Researcher: The target is a bacterial calcineurin-like phosphoesterase domain-containing protein.

Target sequence: MHYAVISDVHSNSDAFKVVLKDIGKKKIEDIVFLGDAVGYGPEPNKCIDLLEEKCKVLLAGNHDWGALGLTDISYFNEYAKYAIEWTKEVLTERNSKTLKSFLIKKEIKDDDMLLVHSTPKDPEEWHYLQTLWDAEINFHYFDNKFCFLGHSHQPLIIERFPSGELVAYRETVQIKEDCRYIINAGSVGQPRDGDPRACYAIIDDQKIEIVRIPFDVKKVQIKMRKELLPYPLIERLSKGR

Starting minibinder: SKQRKWIFDEVLDKVAAMSPEEQKAEQEKHKAFYVKFKAEIVKRHKKKGASEAEIEAIKAGLWKVFKRFMLTLFGVELD

Co-folded model of the target and the binder:
């Protein structure tokens, strides 16, 4: 198997394009998308077009459902709500239909993979996986060797041993035959771990790897200012927060 | 690097902003959830055909991770 796993593009086509270029250089043919095509960033339609063209699997996240009116967004902060309302206004009819076709979850049985945006447990409730206790809970809600998720924008690899021991890694792990894994692919478009570079994951038969690729943050910020998106959403991109 | 006590900073910051009273209430919510969750997970694994030995291993694993979680997040040592 050989997959590129991307998530949380958040309307950032500049970050997405450098990630696609890197995937192409690495000759990875299968790309899977874990959700949040839209929200925050300035180019929702372009990102949906690229996702539909390039990805084998397309999942929805809470910002995608928010833009479609399919989930309650009352808990979003005011800036995120503004970006969702703006996204609703600029989405084309075609891309609204395309985004609505994105799945909540997908199993790739041949490679023993479960794909979700948030968590295997109650994926439509948009909970975050943020602790080893969250990981312990969620390991009981899927039987696959691998579960890939996003949502928190913070990359992590969690390895579960036959003993029940959990260990977290931030960059690379060699795959063990008798272990199970939860992998957060981080965010392509809006990293939140203090590193502003685009983030995605690679899995092959031997290892799971988190990859960071720089993109032109100032170019994205200019586009966001042109669209009159909220200043806090613009400022945070340079900080990876 | 590998970590056995991982919690995202947002969660740590949220708890650090709580009063001692709020932290105590939060601890009790987690303990109540643990009890209900353990019962649910035992039922799920029994339905899947887990042996008694496998069930006891599952319970022990749940407790070990929950103890570590409570110690890391709240500084509370459970026995």
């Amino acid at each position: 198997m050989h997959y590129a796993v991307i998530s949380d593009v958040h309307s950032n086509s500049d970050a997405f394009k450098v990630v696609l270029k890197d995937i192409g250089k690495k000759k990875i043919e299968d790309i899977v998308f874990l959700g949040d095509a839209v929200g925050y960033g300035p180019e929702p339609n372009k990102c949906i077009d690229l996702l539909e063209e390039k990805c084998k699997v397309l999942l929805a996240g809470n910002h995608d459902w928010g833009a479609l009116g399919l989930t309650d967004i009352s808990y979003f902060n005011e800036y995120a709500k503004y970006a969702i309302e703006w996204t609703k206004e600029v989405l084309t009819e075609r891309n609204s239909k395309t985004l609505k076709s994105f799945l909540i979850k997908k199993e790739i049985k041949d490679d023993d993979m479960l794909l979700v945006h948030s968590t295997p447990k109650d994926p439509e409730e948009w909970h975050y996986l943020q602790t080893l206790w969250d990981a312990e809970i969620n390991f009981h809600y899927f039987d696959n060797k691998f579960c890939f998720l996003g949502h928190s924008h913070q990359p992590l690899i969690i390895e579960r041993f036959p003993s029940g021991e959990l260990v977290a890694y931030r960059e690379t792990v060699q795959i063990k035959e008798d272990c199970r894994y939860i992998i957060n692919a981080g965010s392509v478009g809006q990293p939140r771990d203090g590193d502003p570079r685009a983030c995605y994951a690679i899995i092959d038969d031997q290892k799971i790897e988190i990859v960071r690729i720089p993109f032109d943050v100032k170019k994205v910020q200019i586009k966001m200012r042109k669209e009159l998106l909220p200043y806090p959403l613009i400022e945070r991109l340079s900080k990876g927060r | 690097s590998k970590q056995r006590k991982w919690i995202f900073d947002e969660v740590l910051d949220k708890v650090a902003a709580m009063s001692p009273e709020e932290q105590k209430a939060e601890q009790e919510k987690h303990k109540a959830f643990y009890v209900k969750f353990k019962a649910e997970i035992v039922k799920r694994h029994k339905k899947k055909g887990a042996s008694e030995a496998e069930i006891e291993a599952i319970k022990a694993g749940l407790w070990k991770v929950f103890k570590r979680f409570m110690l890391t997040l709240f500084g509370v040592e459970l026995d």

Modeller: All structures and outcomes here are predictions from a structural model, plausible but unverified by measurement.

Researcher: Would the binder replacement p.Ile41Gln disrupt binding?

Modeller: No, predicted binding looks undisturbed, and the starting design remains the incumbent. In helix 2, isoleucine rests against target His140 and Tyr141; glutamine keeps only His140. A nearby hydrogen bond and salt bridge also go, at no apparent cost.

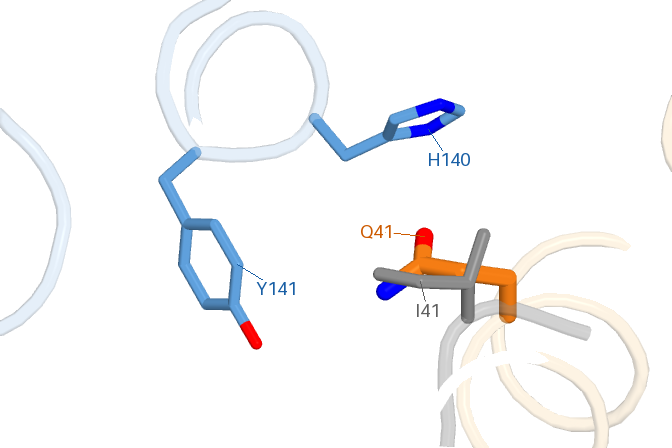
p.Ile41Gln beside target His140 and Tyr141, with the old side chain gray, the new orange and target residues blue. Each close-up shows one of several predicted models, with close polar atoms joined by dashes; a bond that most other predictions lack is treated as absent in the text.

Researcher: True or false: p.Phe8Gln, p.Phe37Tyr and p.Ile41Tyr together would favor binding over the incumbent.

Modeller: False; predicted binding is far worse. Binder Phe8 originally meets target Gln130, Ser152 and Gln154, while binder Phe37 and Ile41 cover target Trp133, Ile137, His140 and Tyr141. The variant cannot be placed reliably, and no single replacement can be blamed.

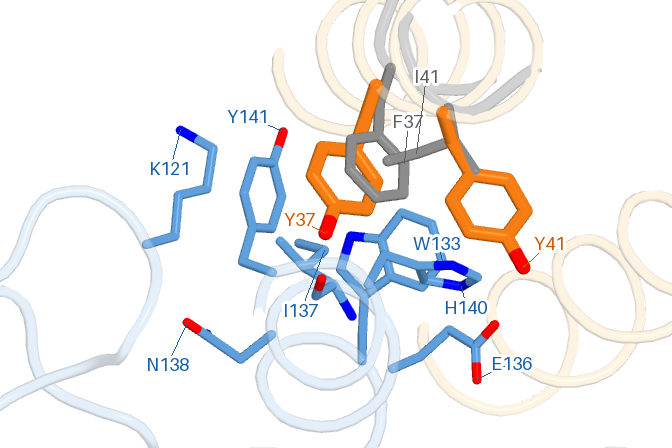
p.Phe37Tyr and p.Ile41Tyr laid onto the earlier pose, near target Trp133, Ile137, His140 and Tyr141.

Researcher: Does p.Trp6Thr undermine what the incumbent does well?

Modeller: Yes, severely, in the prediction. This loop tryptophan lies against target residues including Leu132, Leu156 and Ile158, and its backbone bonds to that of Leu132. With threonine, the binder shifts and those contacts give way to target Arg170, suggesting the loop loses its seating.

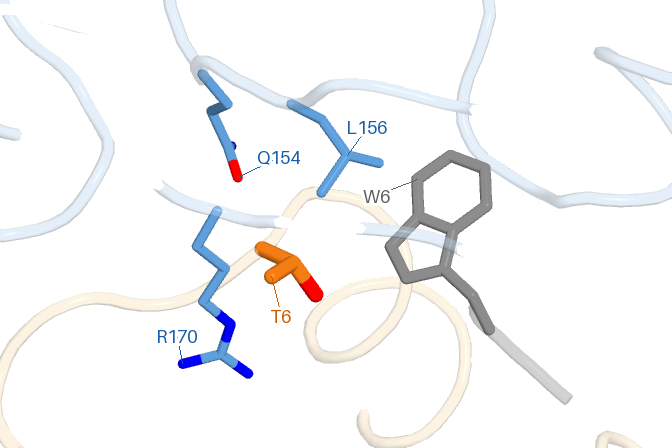
p.Trp6Thr near target Gln154, Leu156 and Arg170, with the old binder laid onto the new pose.

Researcher: True or false: p.Gln3Met would cost some binding.

Modeller: False; predicted binding is retained, without displacing the incumbent. This loop position bonds to target Ala168 backbone to backbone, which either residue can do. Methionine's added packing against target Ala168 and Arg170 brings no clear benefit.

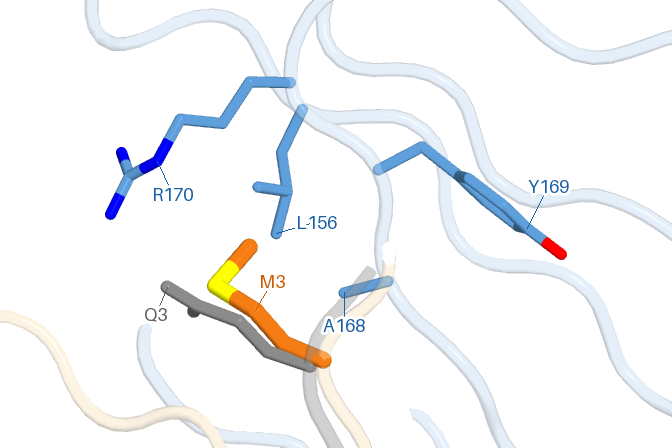
p.Gln3Met beside target Ala168 and Arg170.

Researcher: Would p.Phe66Leu disrupt binding?

Modeller: Yes, predicted binding falls sharply. Both side chains reach target Trp133 from helix 3, though binder Val65 loses target Leu166. An aromatic ring may fit against the tryptophan better than the smaller leucine.

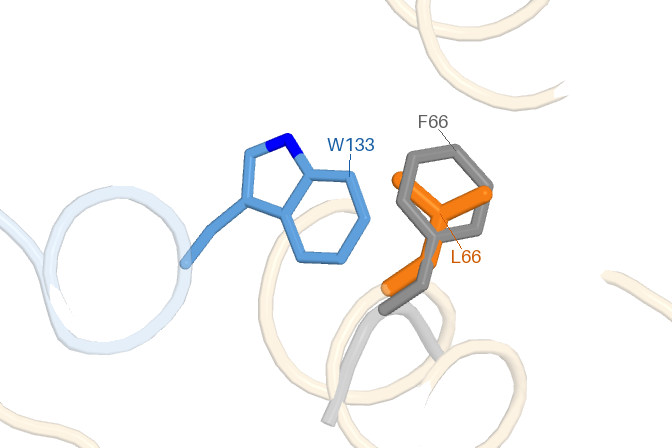
p.Phe66Leu beside target Trp133.

Researcher: True or false: p.Phe33Tyr would favor binding.

Modeller: True, as modelled, and this becomes the incumbent. Phenylalanine in helix 2 touches target Trp133 and Ile137, whereas tyrosine has no lasting contact. Binder Phe37 trades target Trp133 and Tyr141 for Lys121, and binder Ile41 gains target Ile137. These mixed changes don't clearly explain the gain.

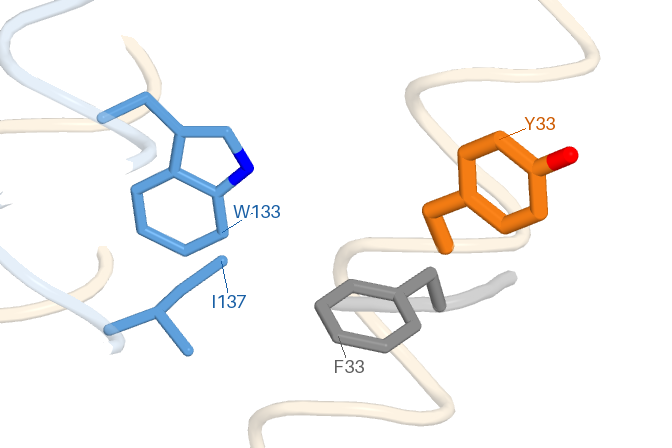
p.Phe33Tyr near target Trp133 and Ile137.

Researcher: Do p.Gln3Glu, p.Lys48Ile and p.Phe66Gln together undermine the incumbent?

Modeller: Yes, the predicted loss is large. Binder Glu3 reaches target Tyr169, but Ile48 cannot keep the salt bridge to target Asp143, and Gln66 only grazes target Trp133. Losing the ring again may contribute, though this trial doesn't isolate it.

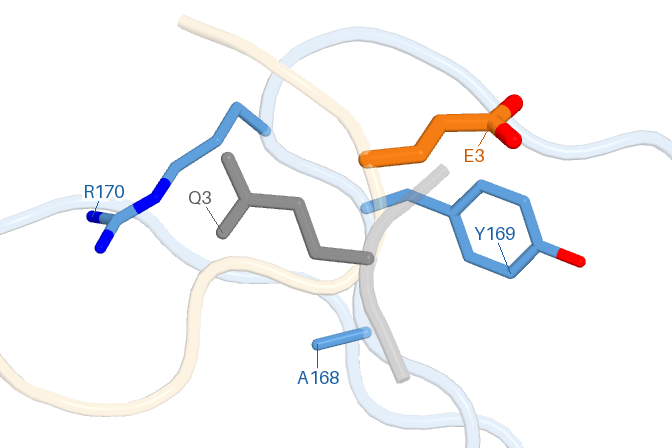
p.Gln3Glu beside target Ala168, Tyr169 and Arg170.

Researcher: True or false: p.Trp6Glu would cost some binding.

Modeller: False; binding is expected to hold, and the incumbent stays. Glutamate exchanges packing against target Leu156 and Ala168 for Leu132, keeping the backbone bond there. Threonine lost that bond in the starting design, so loop placement may matter more than the ring.

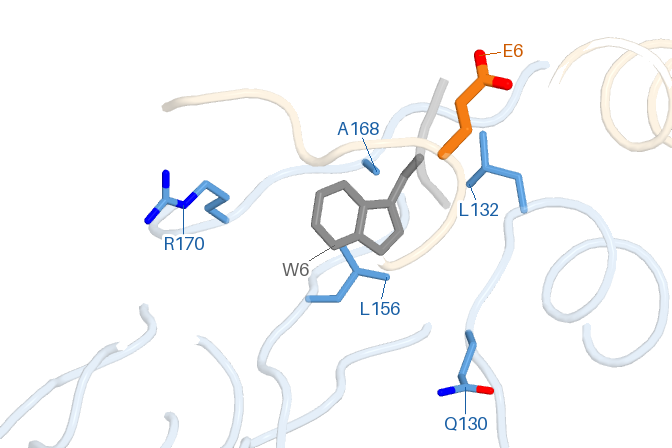
p.Trp6Glu near target Leu132, Leu156 and Ala168.

Researcher: Would p.Ile7Asp disrupt binding?

Modeller: Yes, predicted binding weakens. Aspartate keeps isoleucine's contact with target Thr131 and bonds to the backbone of target Leu132. However, binder Trp6 and Phe8 lose their backbone bonds to target Leu132 and Gln130, so the carboxylate may compete with the loop's own pairing.

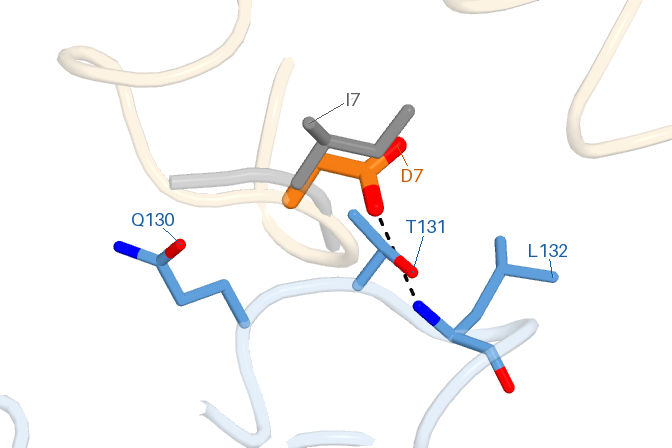
p.Ile7Asp beside target Gln130, Thr131 and Leu132.

Researcher: True or false: p.Leu62Val would favor binding.

Modeller: False; predicted binding is essentially unaffected, so leucine stays. Both residues sit against target Trp133 and Glu136 from helix 3, suggesting a smaller hydrophobic side chain suffices.

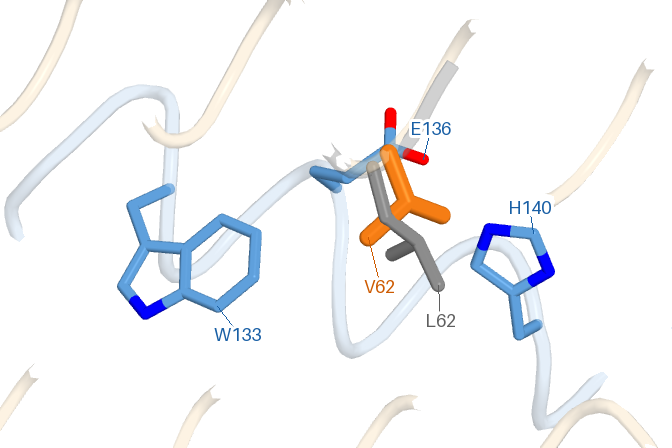
p.Leu62Val beside target Trp133, Glu136 and His140.

Researcher: Do p.Ile7Ser, p.Glu40Asp and p.Phe69Gln together undermine the incumbent?

Modeller: Yes, modelled binding is much poorer. Binder Ser7 loses the packing against target Thr131, and the shorter Asp40 loses the salt bridge to target Lys121. Binder Gln69 still meets target Thr131 and Trp133, adding a hydrogen bond, but the binder shifts and the loop's backbone bonds to target Gln130 and Leu132 break. The individual effects are inseparable.

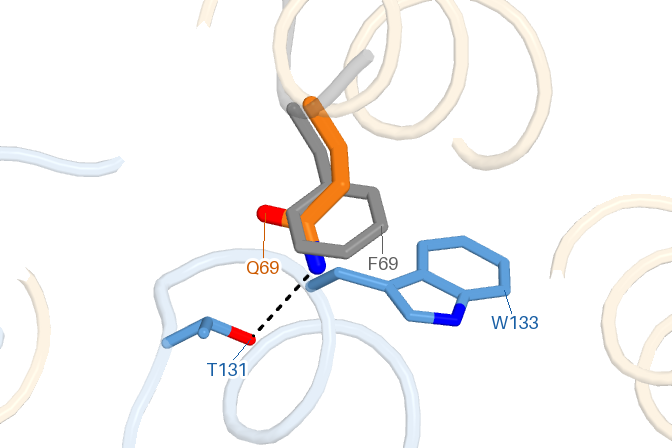
p.Phe69Gln beside target Thr131 and Trp133.

Researcher: True or false: p.Glu10Lys would cost some binding.

Modeller: True, a loss is predicted. This charge reversal in helix 1 swaps a hydrogen bond to target Gln154 for one to the backbone of target Arg192. The loop's backbone bonds to target Gln130 and Leu132 disappear, perhaps because the new contact pulls it out of line.

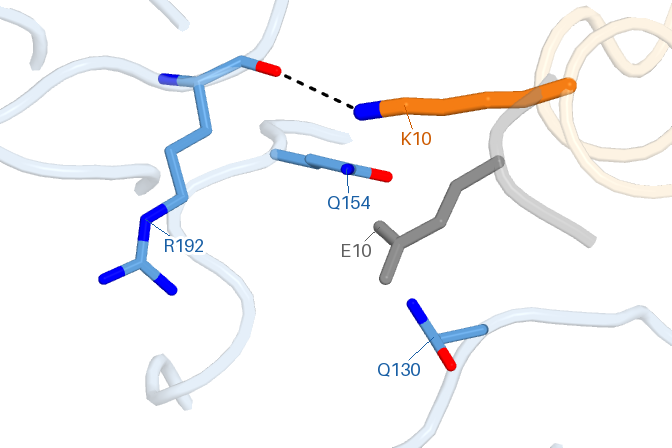
p.Glu10Lys near target Gln130, Gln154 and Arg192.

Researcher: Would p.Ile41Phe disrupt binding?

Modeller: Yes, severe disruption is predicted. Isoleucine nestles among target Ile137, His140 and Tyr141; with phenylalanine, no dependable bound arrangement emerges. A ring may be too bulky, consistent with glutamine being tolerated and the combination containing tyrosine here faring badly.

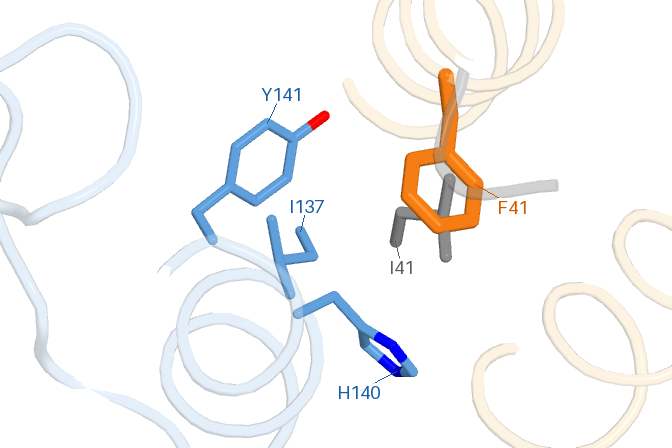
p.Ile41Phe near target Ile137, His140 and Tyr141.

Researcher: True or false: p.Phe66Ile would favor binding.

Modeller: False; it is expected to disfavor binding strongly. Isoleucine still touches target Trp133, but the binder loop loses its backbone bonds to target Gln130 and Leu132. As with leucine, hydrophobicity alone seems a poor substitute for the ring.

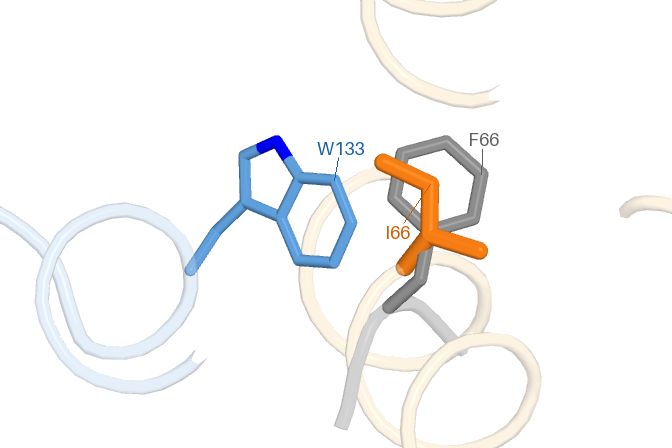
p.Phe66Ile beside target Trp133.

Researcher: Does p.Leu62Glu undermine the incumbent?

Modeller: Yes, predicted binding drops steeply. Leucine's packing against target Trp133 and Glu136 gives way to a negative charge beside that glutamate. Repulsion and lost packing could explain why this fares so differently from valine.

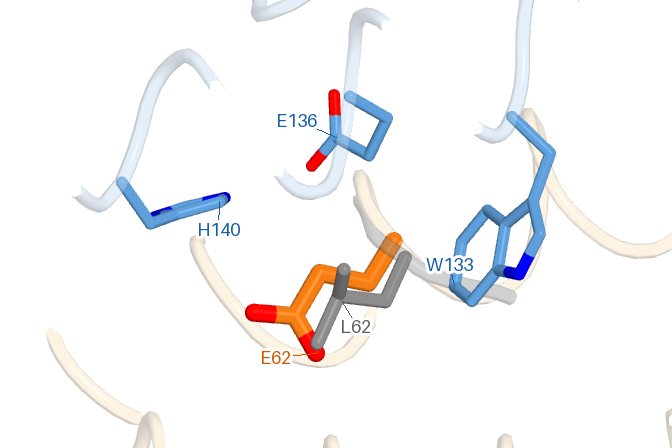
p.Leu62Glu beside target Trp133, Glu136 and His140.

Researcher: True or false: p.Lys5Gly would cost some binding.

Modeller: False; it gains predicted binding and joins the incumbent. Either residue only brushes target Leu132, but binder Ile7 and Phe69 now settle against that leucine. Glycine's backbone freedom may let the loop fit more closely.

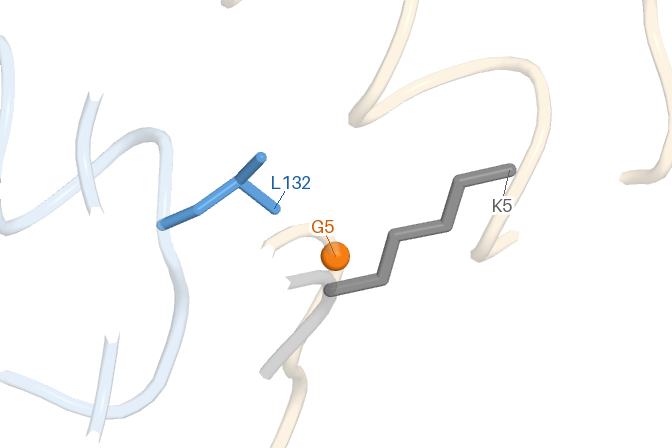
p.Lys5Gly near target Leu132.

Researcher: Would p.Phe8Ser, p.Phe37Ile and p.Arg44His together disrupt binding?

Modeller: No, they enhance predicted binding, and all are carried forward. Binder Ser8 keeps the backbone bond to target Gln130 while releasing Gln154. Binder Ile37 adds target Trp133 to its contacts with Lys121 and Ile137. Binder His44 keeps the bond to target His140's backbone but leaves Tyr141. None can be credited alone.

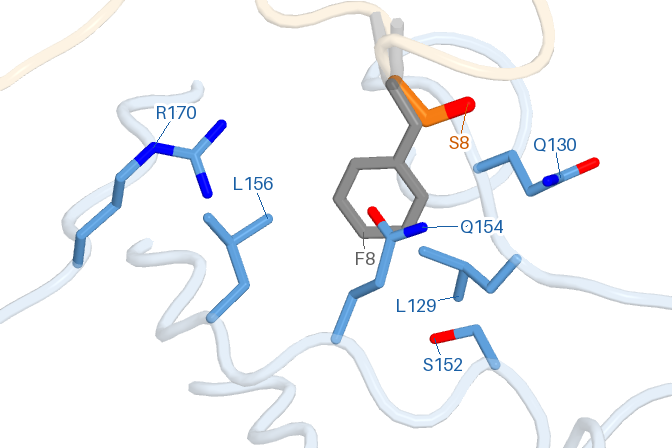
p.Phe8Ser near target Gln130, Ser152 and Gln154.

Researcher: True or false: p.Tyr33Val, p.His45Gln and p.Ile58Leu together would favor binding.

Modeller: False; predicted binding is about the same, so the incumbent stays. Binder Tyr33 only skims the target, and valine makes no stable contact. Gln45 bonds to target His140 as histidine did, now through that residue's backbone, while binder Leu58 touches it less than isoleucine did.

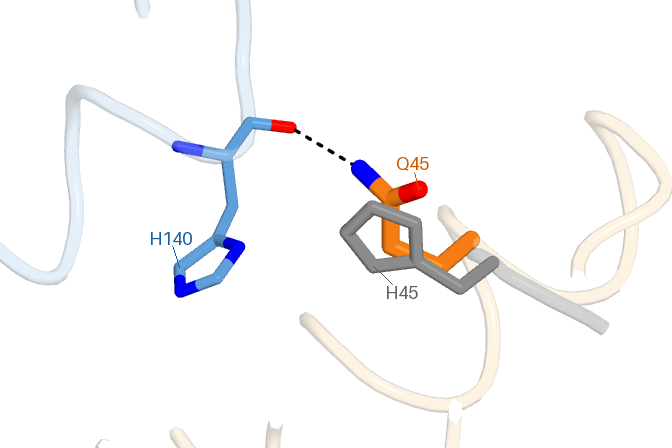
p.His45Gln beside target His140.

Researcher: Which design is best overall?

Modeller: The one carrying p.Lys5Gly, p.Phe8Ser, p.Phe33Tyr, p.Phe37Ile and p.Arg44His. It is predicted to bind far better than the start, with a confidently modelled interface.

Its sequence: SKQRGWISDEVLDKVAAMSPEEQKAEQEKHKAYYVKIKAEIVKHHKKKGASEAEIEAIKAGLWKVFKRFMLTLFGVELD

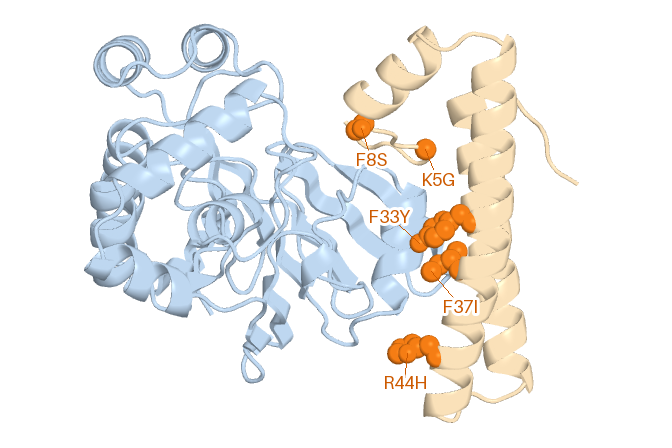
The final complex, with the target pale blue, the binder pale orange and side chains that differ from the start as orange spheres.

Researcher: What does this target want from a binder?

Modeller: The predictions favor hydrophobic cover over target Trp133 and Ile137: an aromatic ring at binder position 66, leucine or valine at 62 and a non-aromatic residue such as isoleucine at 41, alongside Ile37, Val65 and Phe69. Binder Glu40 and Lys48 add salt bridges to target Lys121 and Asp143, though neither is varied alone.

They also favor a binder loop whose backbone at positions 6 and 8 pairs with target Leu132 and Gln130, with glycine at 5, isoleucine at 7 and glutamate nearby at 10. Large aromatics at 6 and 8 appear dispensable when that pairing survives. At 33, tyrosine is preferred to phenylalanine, for unclear reasons.

In the binder, they disfavor threonine at 6, aspartate at 7, lysine at 10, a ring at 41, negative charge at 62 and aliphatic substitutes for Phe66.